# Nanobody variants against the RelE toxin from Pasteurellaceae

Target, addiction module toxin RelE (possibly one domain of it): MRIFKSKHFDKFARKERISDDTLRNAINDIENGLIDADLGSGVIKQRLPKQGRGKSKGYRSIIVYKFAEFSLFVYGFDKNDRANITADEEENFKAAAKTILAFNPEQIQQALNSKAFIEVSNEPIQQPSKCSDPRIDE

Starting nanobody (VHH): QVQLQESGGGLVQAGGSLRLSCAASGNTRGFRPTGWYRQAPGKEREFVAGIEGGSTSYADSVKGRFTISRDNAKNTVYLQMNSLKPEDTAVYYCAALYELIGFEYWGQGTQVTVSS

Modelled complex:
Amino acid sequence: MRIFKSKHFDKFARKERISDDTLRNAINDIENGLIDADLGSGVIKQRLPKQGRGKSKGYRSIIVYKFAEFSLFVYGFDKNDRANITADEEENFKAAAKTILAFNPEQIQQALNSKAFIEVSNEPIQQPSKCSDPRIDE
Amino acid sequence: QVQLQESGGGLVQAGGSLRLSCAASGNTRGFRPTGWYRQAPGKEREFVAGIEGGSTSYADSVKGRFTISRDNAKNTVYLQMNSLKPEDTAVYYCAALYELIGFEYWGQGTQVTVSS
Repeated sequence: MRIFKSKHFDKFARKERISDDTLRNAINDIENGLIDADLGSGVIKQRLPKQGRGKSKGYRSIIVYKFAEFSLFVYGFDKNDRANITADEEENFKAAAKTILAFNPEQIQQALNSKAFIEVSNEPIQQPSKCSDPRIDE
Repeated sequence: QVQLQESGGGLVQAGGSLRLSCAASGNTRGFRPTGWYRQAPGKEREFVAGIEGGSTSYADSVKGRFTISRDNAKNTVYLQMNSLKPEDTAVYYCAALYELIGFEYWGQGTQVTVSS
């Protein structure tokens, strides 16, 4: 599964310090059938945890999901800043999703080359070693 | 799906004028034309003109000669090109944006040829 961020989502994730691991985990949940809201037309609204303890508050992401091929995080928001997307915005995301889901590999590569899409590494970020004593001159 | 259709290109003598149109069709929700790029043979594609929220911008090489405008009802942008020069010869591409995503999408282009 290839995972991408739109420019808008990438700026949101950088601002809120949302890690690529958080994004990979959200896609793993979707692939395992743990979908928070399926809006139709390949559009999923999925919770993202806040670092620390965002128990009653957290992020929402809008994801264009193509089974067994790719996922694109298109939009993100903090529930503290807005309660939800509007019905008009939902329809706009669905319209964009229909175009994006029809992309062939050349169109995906063009989106990457132009930085319209930013690829999330499939390799998980390594956890810090349990050995807390790294040697510079090993 | 959405489509962009550029029209209005052609052959024109230096000093002449052309008006390009770019109409978005299909499922155009949240998708609108925003501007124009051009690509001359053997050169990279370059920005020509843009219109965002009523604000316009132009490449230095076309300021005072080209005017961009928008018809929101027709989901169409126009490029009025006056005082055309041979160096304006290029394929002109309409650019459009999925606003909430920030994704820029280009049409197939229309040829403009300015003879001396």

Everything said here about structure and binding is a structure prediction model's output, presumably a reasonable guess but not a measurement. Residues are numbered sequentially along each chain.

## Y105H

With the starting design as the reference, the Y105H variant is a poorer predicted binder. Y105 sits in the binder's CDR3 loop, where its ring lies against the target's F103, a loop residue. The model doesn't place the histidine variant with confidence, so its contacts can't be read. Histidine is smaller and more polar than tyrosine, which may suit an aromatic neighbor less well. The reference keeps Y105.

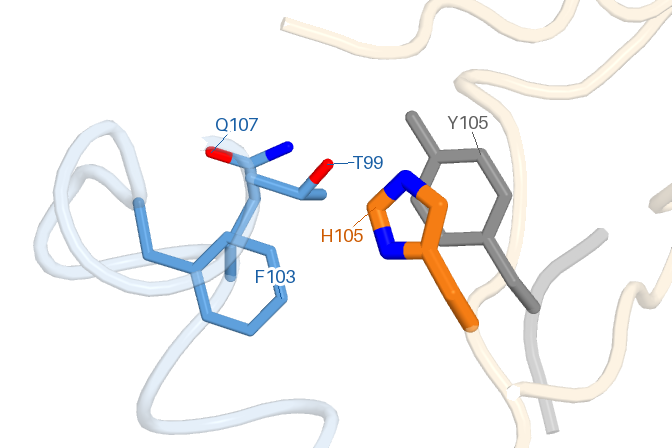
Close-up of Y105H, with the old side chain in gray, the new one in orange and the target's T99, F103 and Q107 in blue. In every panel, a dashed line is a polar contact in that particular model; the text counts only contacts that most of the models share.

## Y98G

The Y98G substitution is predicted to impair binding. In the reference, the binder's Y98, also in CDR3, rests on A96 and T99 of a target helix and hydrogen-bonds to T99. Glycine has no side chain with which to do either. That loss probably explains the result, although the variant's own pose is too uncertain to show what replaces those contacts. Y98 stays.

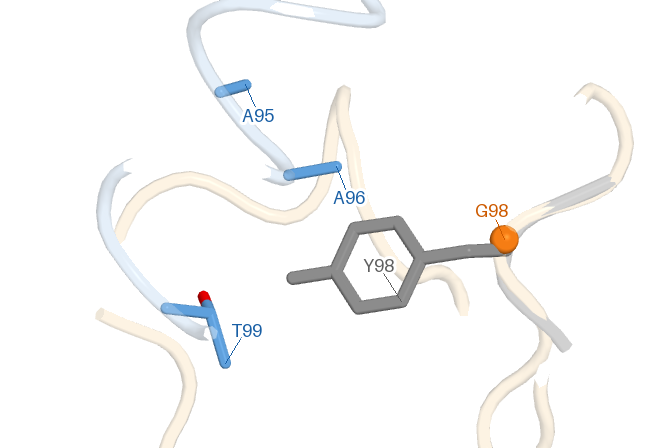
Close-up of Y98G beside the target's A95, A96 and T99.

## Y98K

Lysine at the same position also makes the variant less likely to bind, by the model. The tyrosine it replaces offers the target an aromatic ring against A96 and a hydrogen bond to T99. Lysine is long enough to reach the helix, but it is flexible and charged, and it has no ring to lay on the small alanine. This is an inference from chemistry alone, since the lysine has no reliable predicted position. Y98 is retained again.

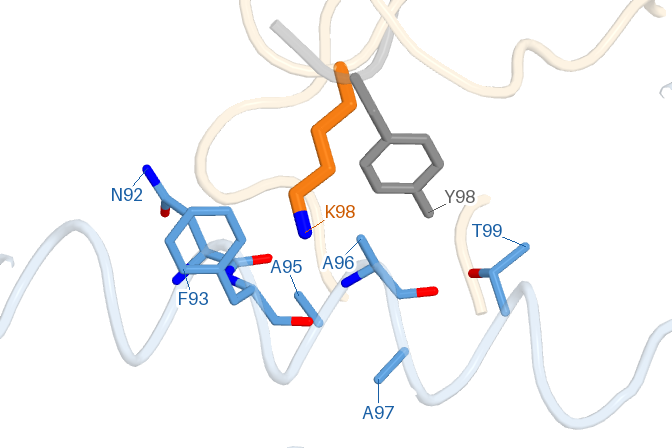
Close-up of Y98K, laid onto the earlier design's pose, near the target's N92, F93, A95, A96, A97 and T99.

## G102E

Here the modelled interaction gets stronger. The binder's G102, in CDR3, comes only marginally close to the target's H8. In its place, E102 lies against H8 and forms a salt bridge with K11, both on a target helix. The likely reason is charge: an acidic side chain now faces a basic lysine where there was no side chain at all. G102E is carried forward, and the reference now has E102.

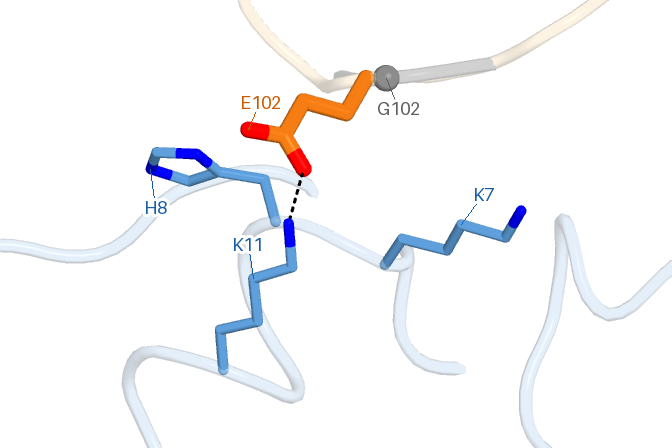
Close-up of G102E with the target's K7, H8 and K11.

## N27Y

Predicted affinity falls with N27Y. The binder's N27 is in CDR1 and touches A95 on the target helix. Tyrosine touches A95 too, so the larger side chain gains no new partner. Meanwhile the neighboring R29 of the binder loses its packing against the target's N92. Perhaps the bulkier ring disturbs that arginine, but the contact changes are small and don't settle the matter. The reference keeps N27.

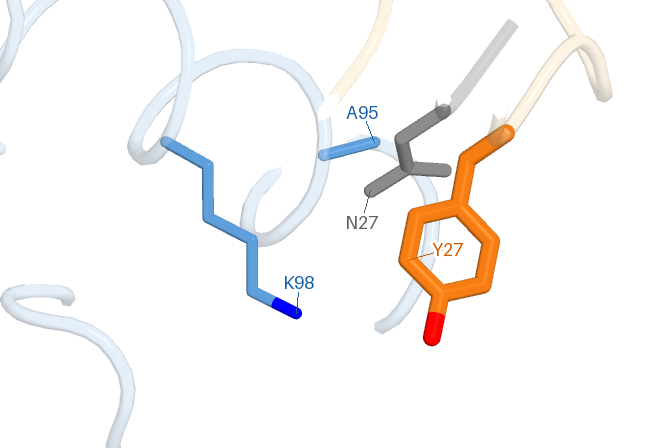
Close-up of N27Y next to the target's A95 and K98.

## Y98W

Tryptophan at position 98 gives another poorer predicted binder. The new ring lies across the target's A95 and A96, so aromatic contact with the helix survives. What disappears is everything Y98 had with T99, both packing and the hydrogen bond. The binder's R29 also shifts slightly, gaining contact with D88 and losing it with E91. A plausible reading is that a ring alone is not enough here, and that tyrosine's polar hydroxyl matters as well. Y98 remains in the reference.

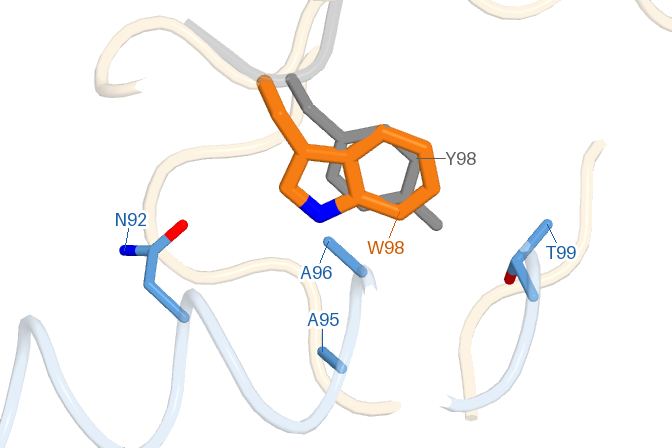
Close-up of Y98W with the target's N92, A95, A96 and T99.

## F103L

This substitution is predicted to improve binding. Both chains have an F103. The binder's, in CDR3, packs on the target's own F103 and on A116 and F117. With leucine, the binder's residue 103 touches I100 and F117 instead, giving up the target's F103 and A116. The count of neighbors doesn't explain a gain. It may be that a smaller greasy side chain fits this hydrophobic spot more easily than a bulky ring. F103L is carried forward alongside E102.

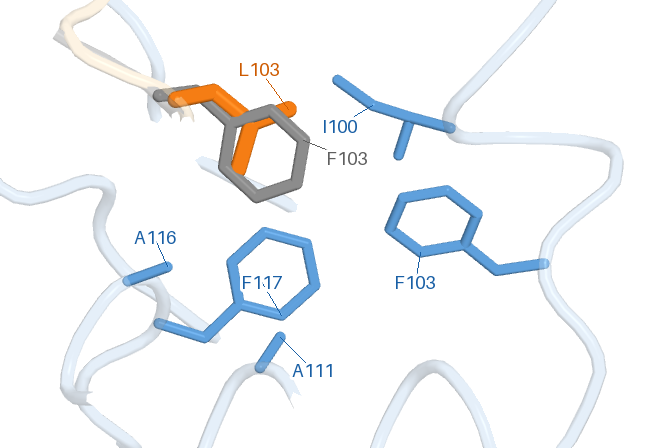
Close-up of F103L among the target's I100, F103, A111, A116 and F117.

## Y105L

The Y105L variant is more likely to bind, by the model. In the current reference, the binder's Y105 packs on the target's T99 and F103, whereas L105 only grazes them. Elsewhere, the binder's E102 gains a hydrogen bond to the target's H8, and N27 loses its contact with A95. Position 105 itself therefore gives up contact, and the improvement is not explained there; the new bond at E102 may contribute. Y105L is carried forward, so the reference now has E102, L103 and L105.

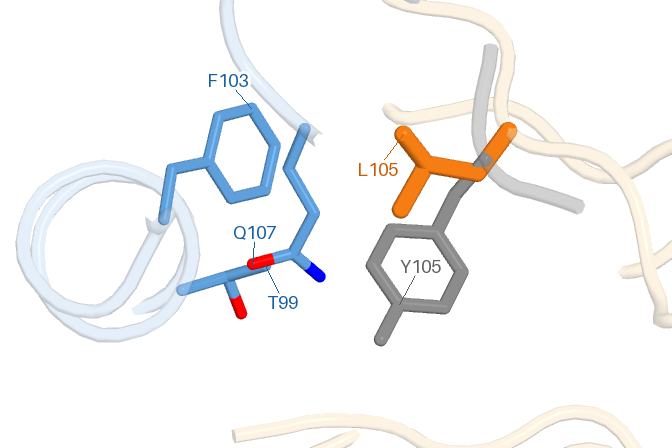
Close-up of Y105L with the target's T99, F103 and Q107.

## G30L

Predicted affinity drops sharply with G30L. The binder's G30, in CDR1, has only a slight brush with the target's N92 and seems to contribute little by itself. Leucine brings a sizeable greasy side chain to a place that had none, right beside the important-looking R29. Crowding is a possible cause, but the model gives no trustworthy pose for the variant, so this can't be checked. G30 stays.

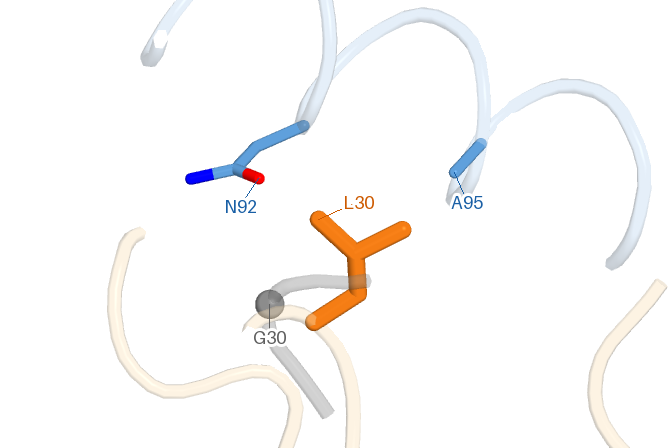
Close-up of G30L near the target's N92 and A95.

## I101M

I101M leaves the prediction essentially unchanged. The binder's I101, in CDR3, packs on V74 and F93 of the target, while its backbone hydrogen-bonds to S6. Methionine keeps all of this, adds contact with A96, and comes with a backbone-to-backbone hydrogen bond to H8. Small gains also appear at the binder's V2 and L103, but E102 loses its hydrogen bond to H8. One greasy side chain has replaced another, which fits the near tie. The substitution isn't adopted, and I101 stays.

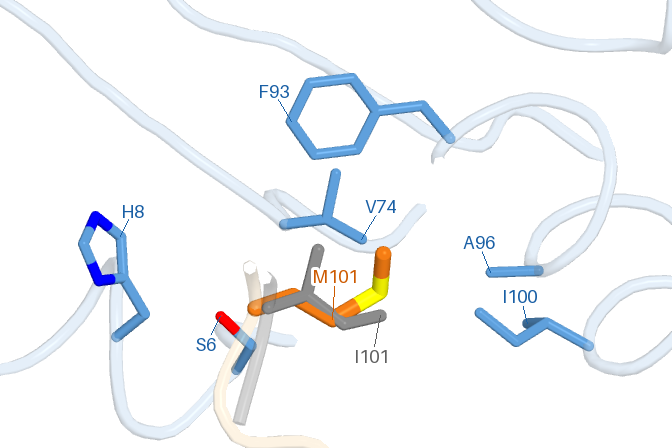
Close-up of I101M with the target's S6, H8, V74, F93, A96 and I100.

## I101E

Glutamate at position 101 makes a far poorer predicted binder. The isoleucine it replaces sits against the target's V74 and F93, two hydrophobic residues. A negative charge is poorly suited to such company, and this is the probable reason for the large loss. The variant's pose is not dependable enough to say where the glutamate would go. The reference keeps I101.

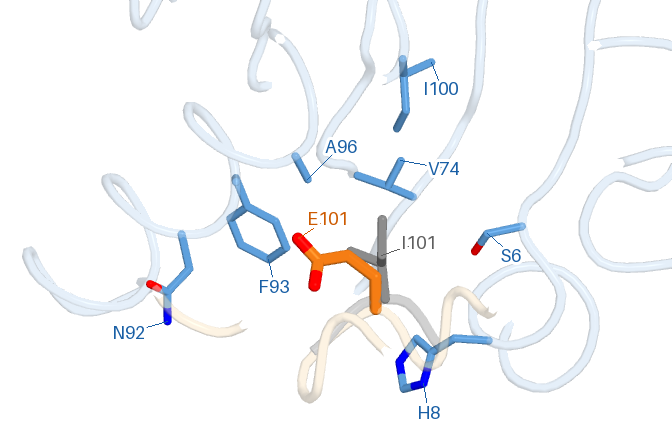
Close-up of I101E near the target's S6, H8, V74, N92, F93, A96 and I100.

## Y98L

The modelled interaction becomes much weaker with Y98L. Leucine still packs on the target's A96 and picks up I100, but contact with T99 is gone, including the hydrogen bond. The whole pose shifts too: the binder's L100 lets go of E89, and I101 loses both its backbone hydrogen bond to S6 and its packing on F93. Greasy contact alone apparently does not replace a tyrosine that also offers a polar group. Y98 is kept.

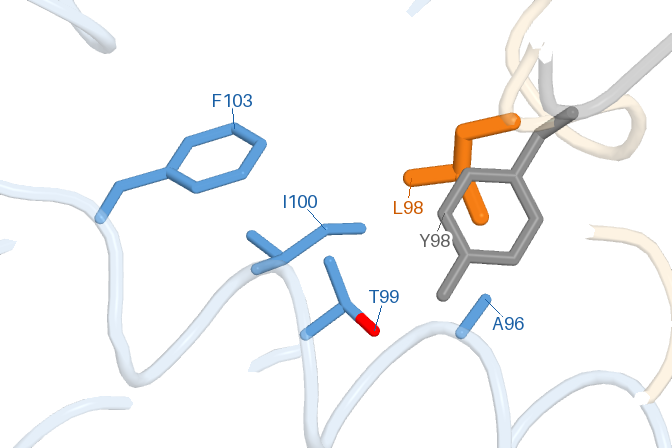
Close-up of Y98L, with the old binder laid onto the new pose, and the target's A96, T99, I100 and F103.

## L100R

L100R is predicted to impair binding. The binder's L100, in CDR3, packs on E89 and F93 along a target helix. Arginine forms a salt bridge with E89, as opposite charges should, but no longer packs on F93. The hydrogen bond between the binder's E102 and the target's H8 also disappears, while W106 of the binder gains contact with S114. The new charge pair seems not to repay the lost hydrophobic contact. L100 stays in the reference.

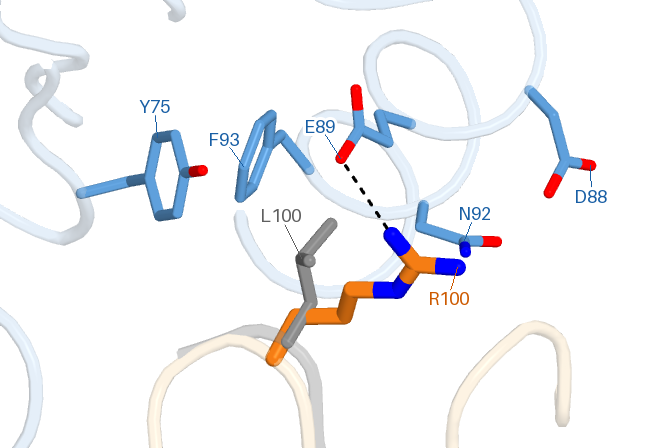
Close-up of L100R with the target's Y75, D88, E89, N92 and F93.

## Y98T

Threonine in place of Y98 causes a large fall in predicted affinity. It keeps a hydroxyl but is much shorter and has no aromatic ring, so it probably can't cover A96 and reach T99 on the target as tyrosine does. The model is unsure of the variant's pose, which leaves the actual contacts unknown. The reference retains Y98.

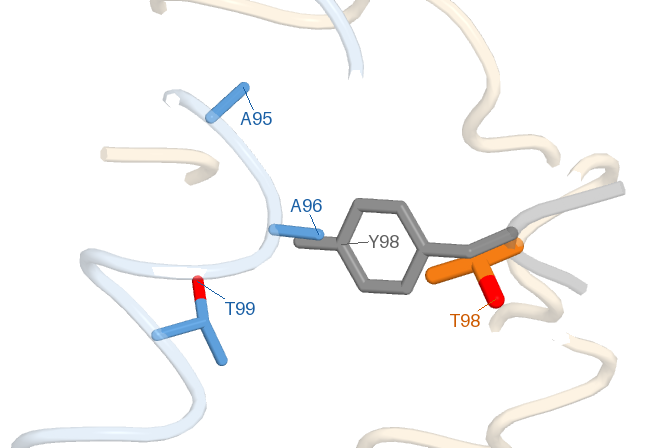
Close-up of Y98T beside the target's A95, A96 and T99.

## R29G

Removing the arginine is predicted to impair binding severely. The binder's R29, in CDR1, forms a salt bridge with the target's D88, hydrogen-bonds to N92, and packs on E91 and N92. Glycine manages only faint contact with N92, A95 and A96. The binder's N27 regains A95, but Y98 loses its packing on T99 and E102 its hydrogen bond to H8. The simplest explanation is the loss of a positive charge facing an acidic stretch of helix. R29 stays.

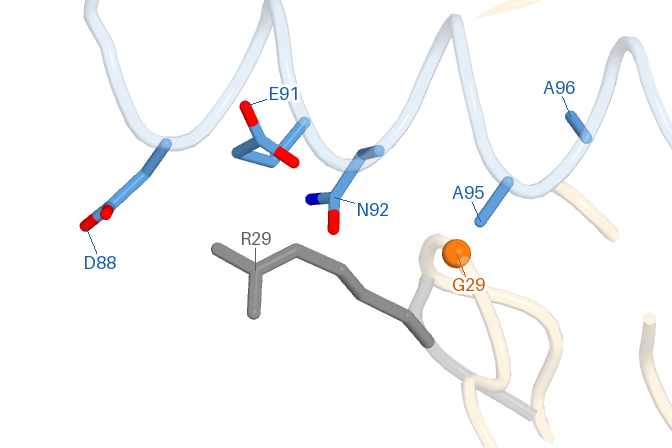
Close-up of R29G with the target's D88, E91, N92, A95 and A96.

## L100T

With L100T, the variant is less likely to bind, by the model. Threonine still touches the target's F93 but not E89. Two hydrogen bonds elsewhere vanish as well, from the backbone of the binder's I101 to S6 and from E102 to H8. Threonine is smaller and more polar than leucine, so it probably fills this site less well. L100 is retained.

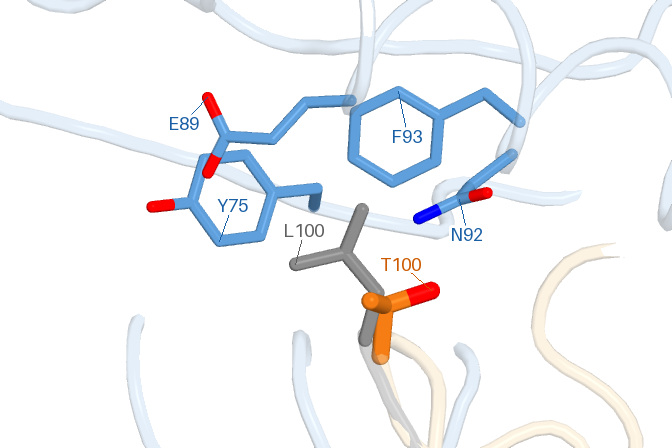
Close-up of L100T near the target's Y75, E89, N92 and F93.

## I101Q

I101Q gives a weaker modelled interaction. Its listed contacts look intact: glutamine packs on the target's V74 and F93, and its backbone still hydrogen-bonds to S6. The binder's R29 and L100 even gain contact with A95 and N92 respectively. The likely cost lies in polarity, since glutamine places an amide against hydrophobic neighbors that isoleucine suits better. I101 stays.

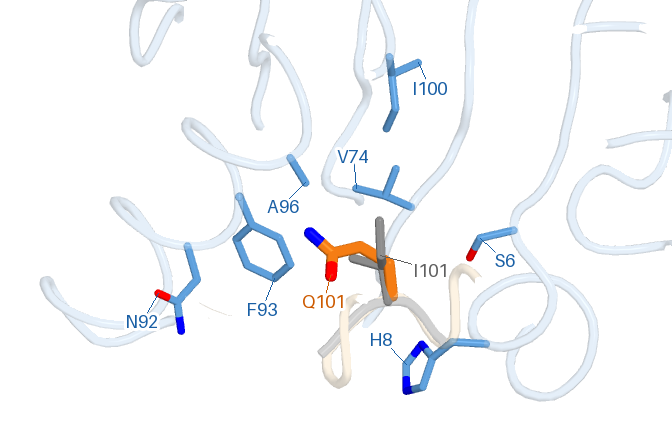
Close-up of I101Q with the target's S6, H8, V74, N92, F93, A96 and I100.

## E104Y

The E104Y variant is a poorer predicted binder. Position 104 is in the binder's CDR3, yet neither glutamate nor tyrosine makes a steady contact with the target. The one listed change is a gain, with the binder's L100 now touching N92. Nothing in the contacts accounts for the decline, so it is best left unexplained. E104 remains.

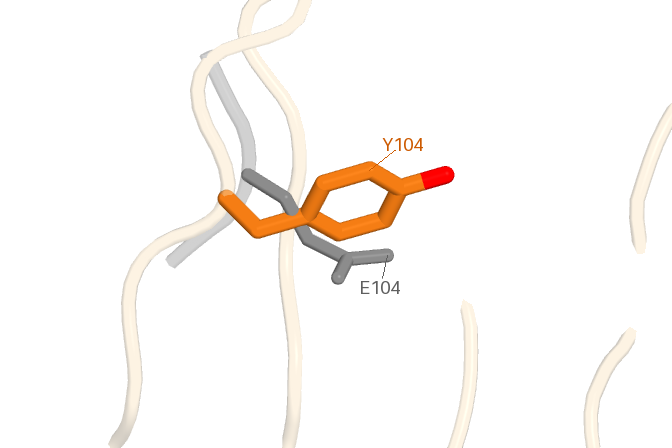
Close-up of E104Y, with no target residue close enough to be drawn.

## The best design

The best predicted binder combines G102E, F103L and Y105L, and is ranked far above the starting design by the model. Its predicted interface carries moderate confidence.

Final sequence: QVQLQESGGGLVQAGGSLRLSCAASGNTRGFRPTGWYRQAPGKEREFVAGIEGGSTSYADSVKGRFTISRDNAKNTVYLQMNSLKPEDTAVYYCAALYELIELELWGQGTQVTVSS

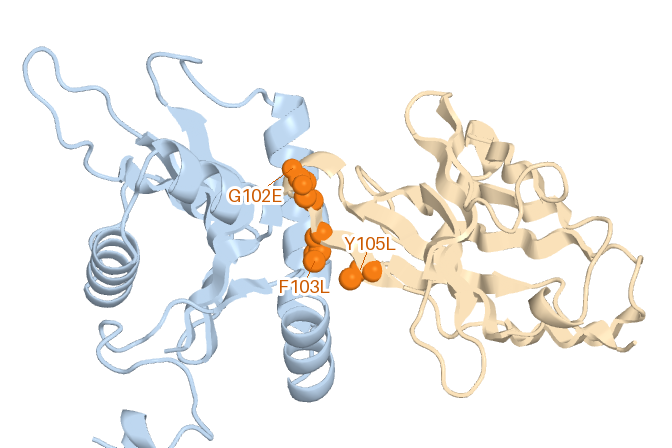
The whole final complex, with the target in pale blue, the binder in pale orange and the changed side chains as orange spheres.

## What this target wants from a binder

The predictions favor a binder that lays its CDR3 loop along the target's helices and anchors one side with CDR1.

At position 29, they favor arginine, whose positive charge meets D88 and whose side chain also engages N92. Glycine there is costly. At its neighbors, N27Y and G30L both do worse, so added bulk in this part of CDR1 looks unwise.

Position 98 favors tyrosine. Glycine, lysine, tryptophan, leucine and threonine all fall short, which suggests that the ring against A96 and the hydrogen bond to T99 are needed together.

Positions 100 and 101 favor hydrophobic side chains near F93, with V74 also beside 101. Leucine beats arginine and threonine at 100, even though arginine gains a salt bridge. At 101, isoleucine and methionine are about equal, glutamine is worse and glutamate far worse.

Position 102 favors an acidic side chain facing H8 and K11, though only glutamate has been compared with glycine. At 103, leucine is preferred to phenylalanine near I100 and F117. At 105, leucine is preferred to tyrosine and histidine does worse than tyrosine, but the contacts don't explain leucine's advantage, and the two comparisons were made in different backgrounds.

The main things to avoid are a negative charge in the hydrophobic pocket around V74 and F93, and the loss of the positive charge opposite D88. E104Y adds a caution: a residue without steady target contact can still affect the prediction.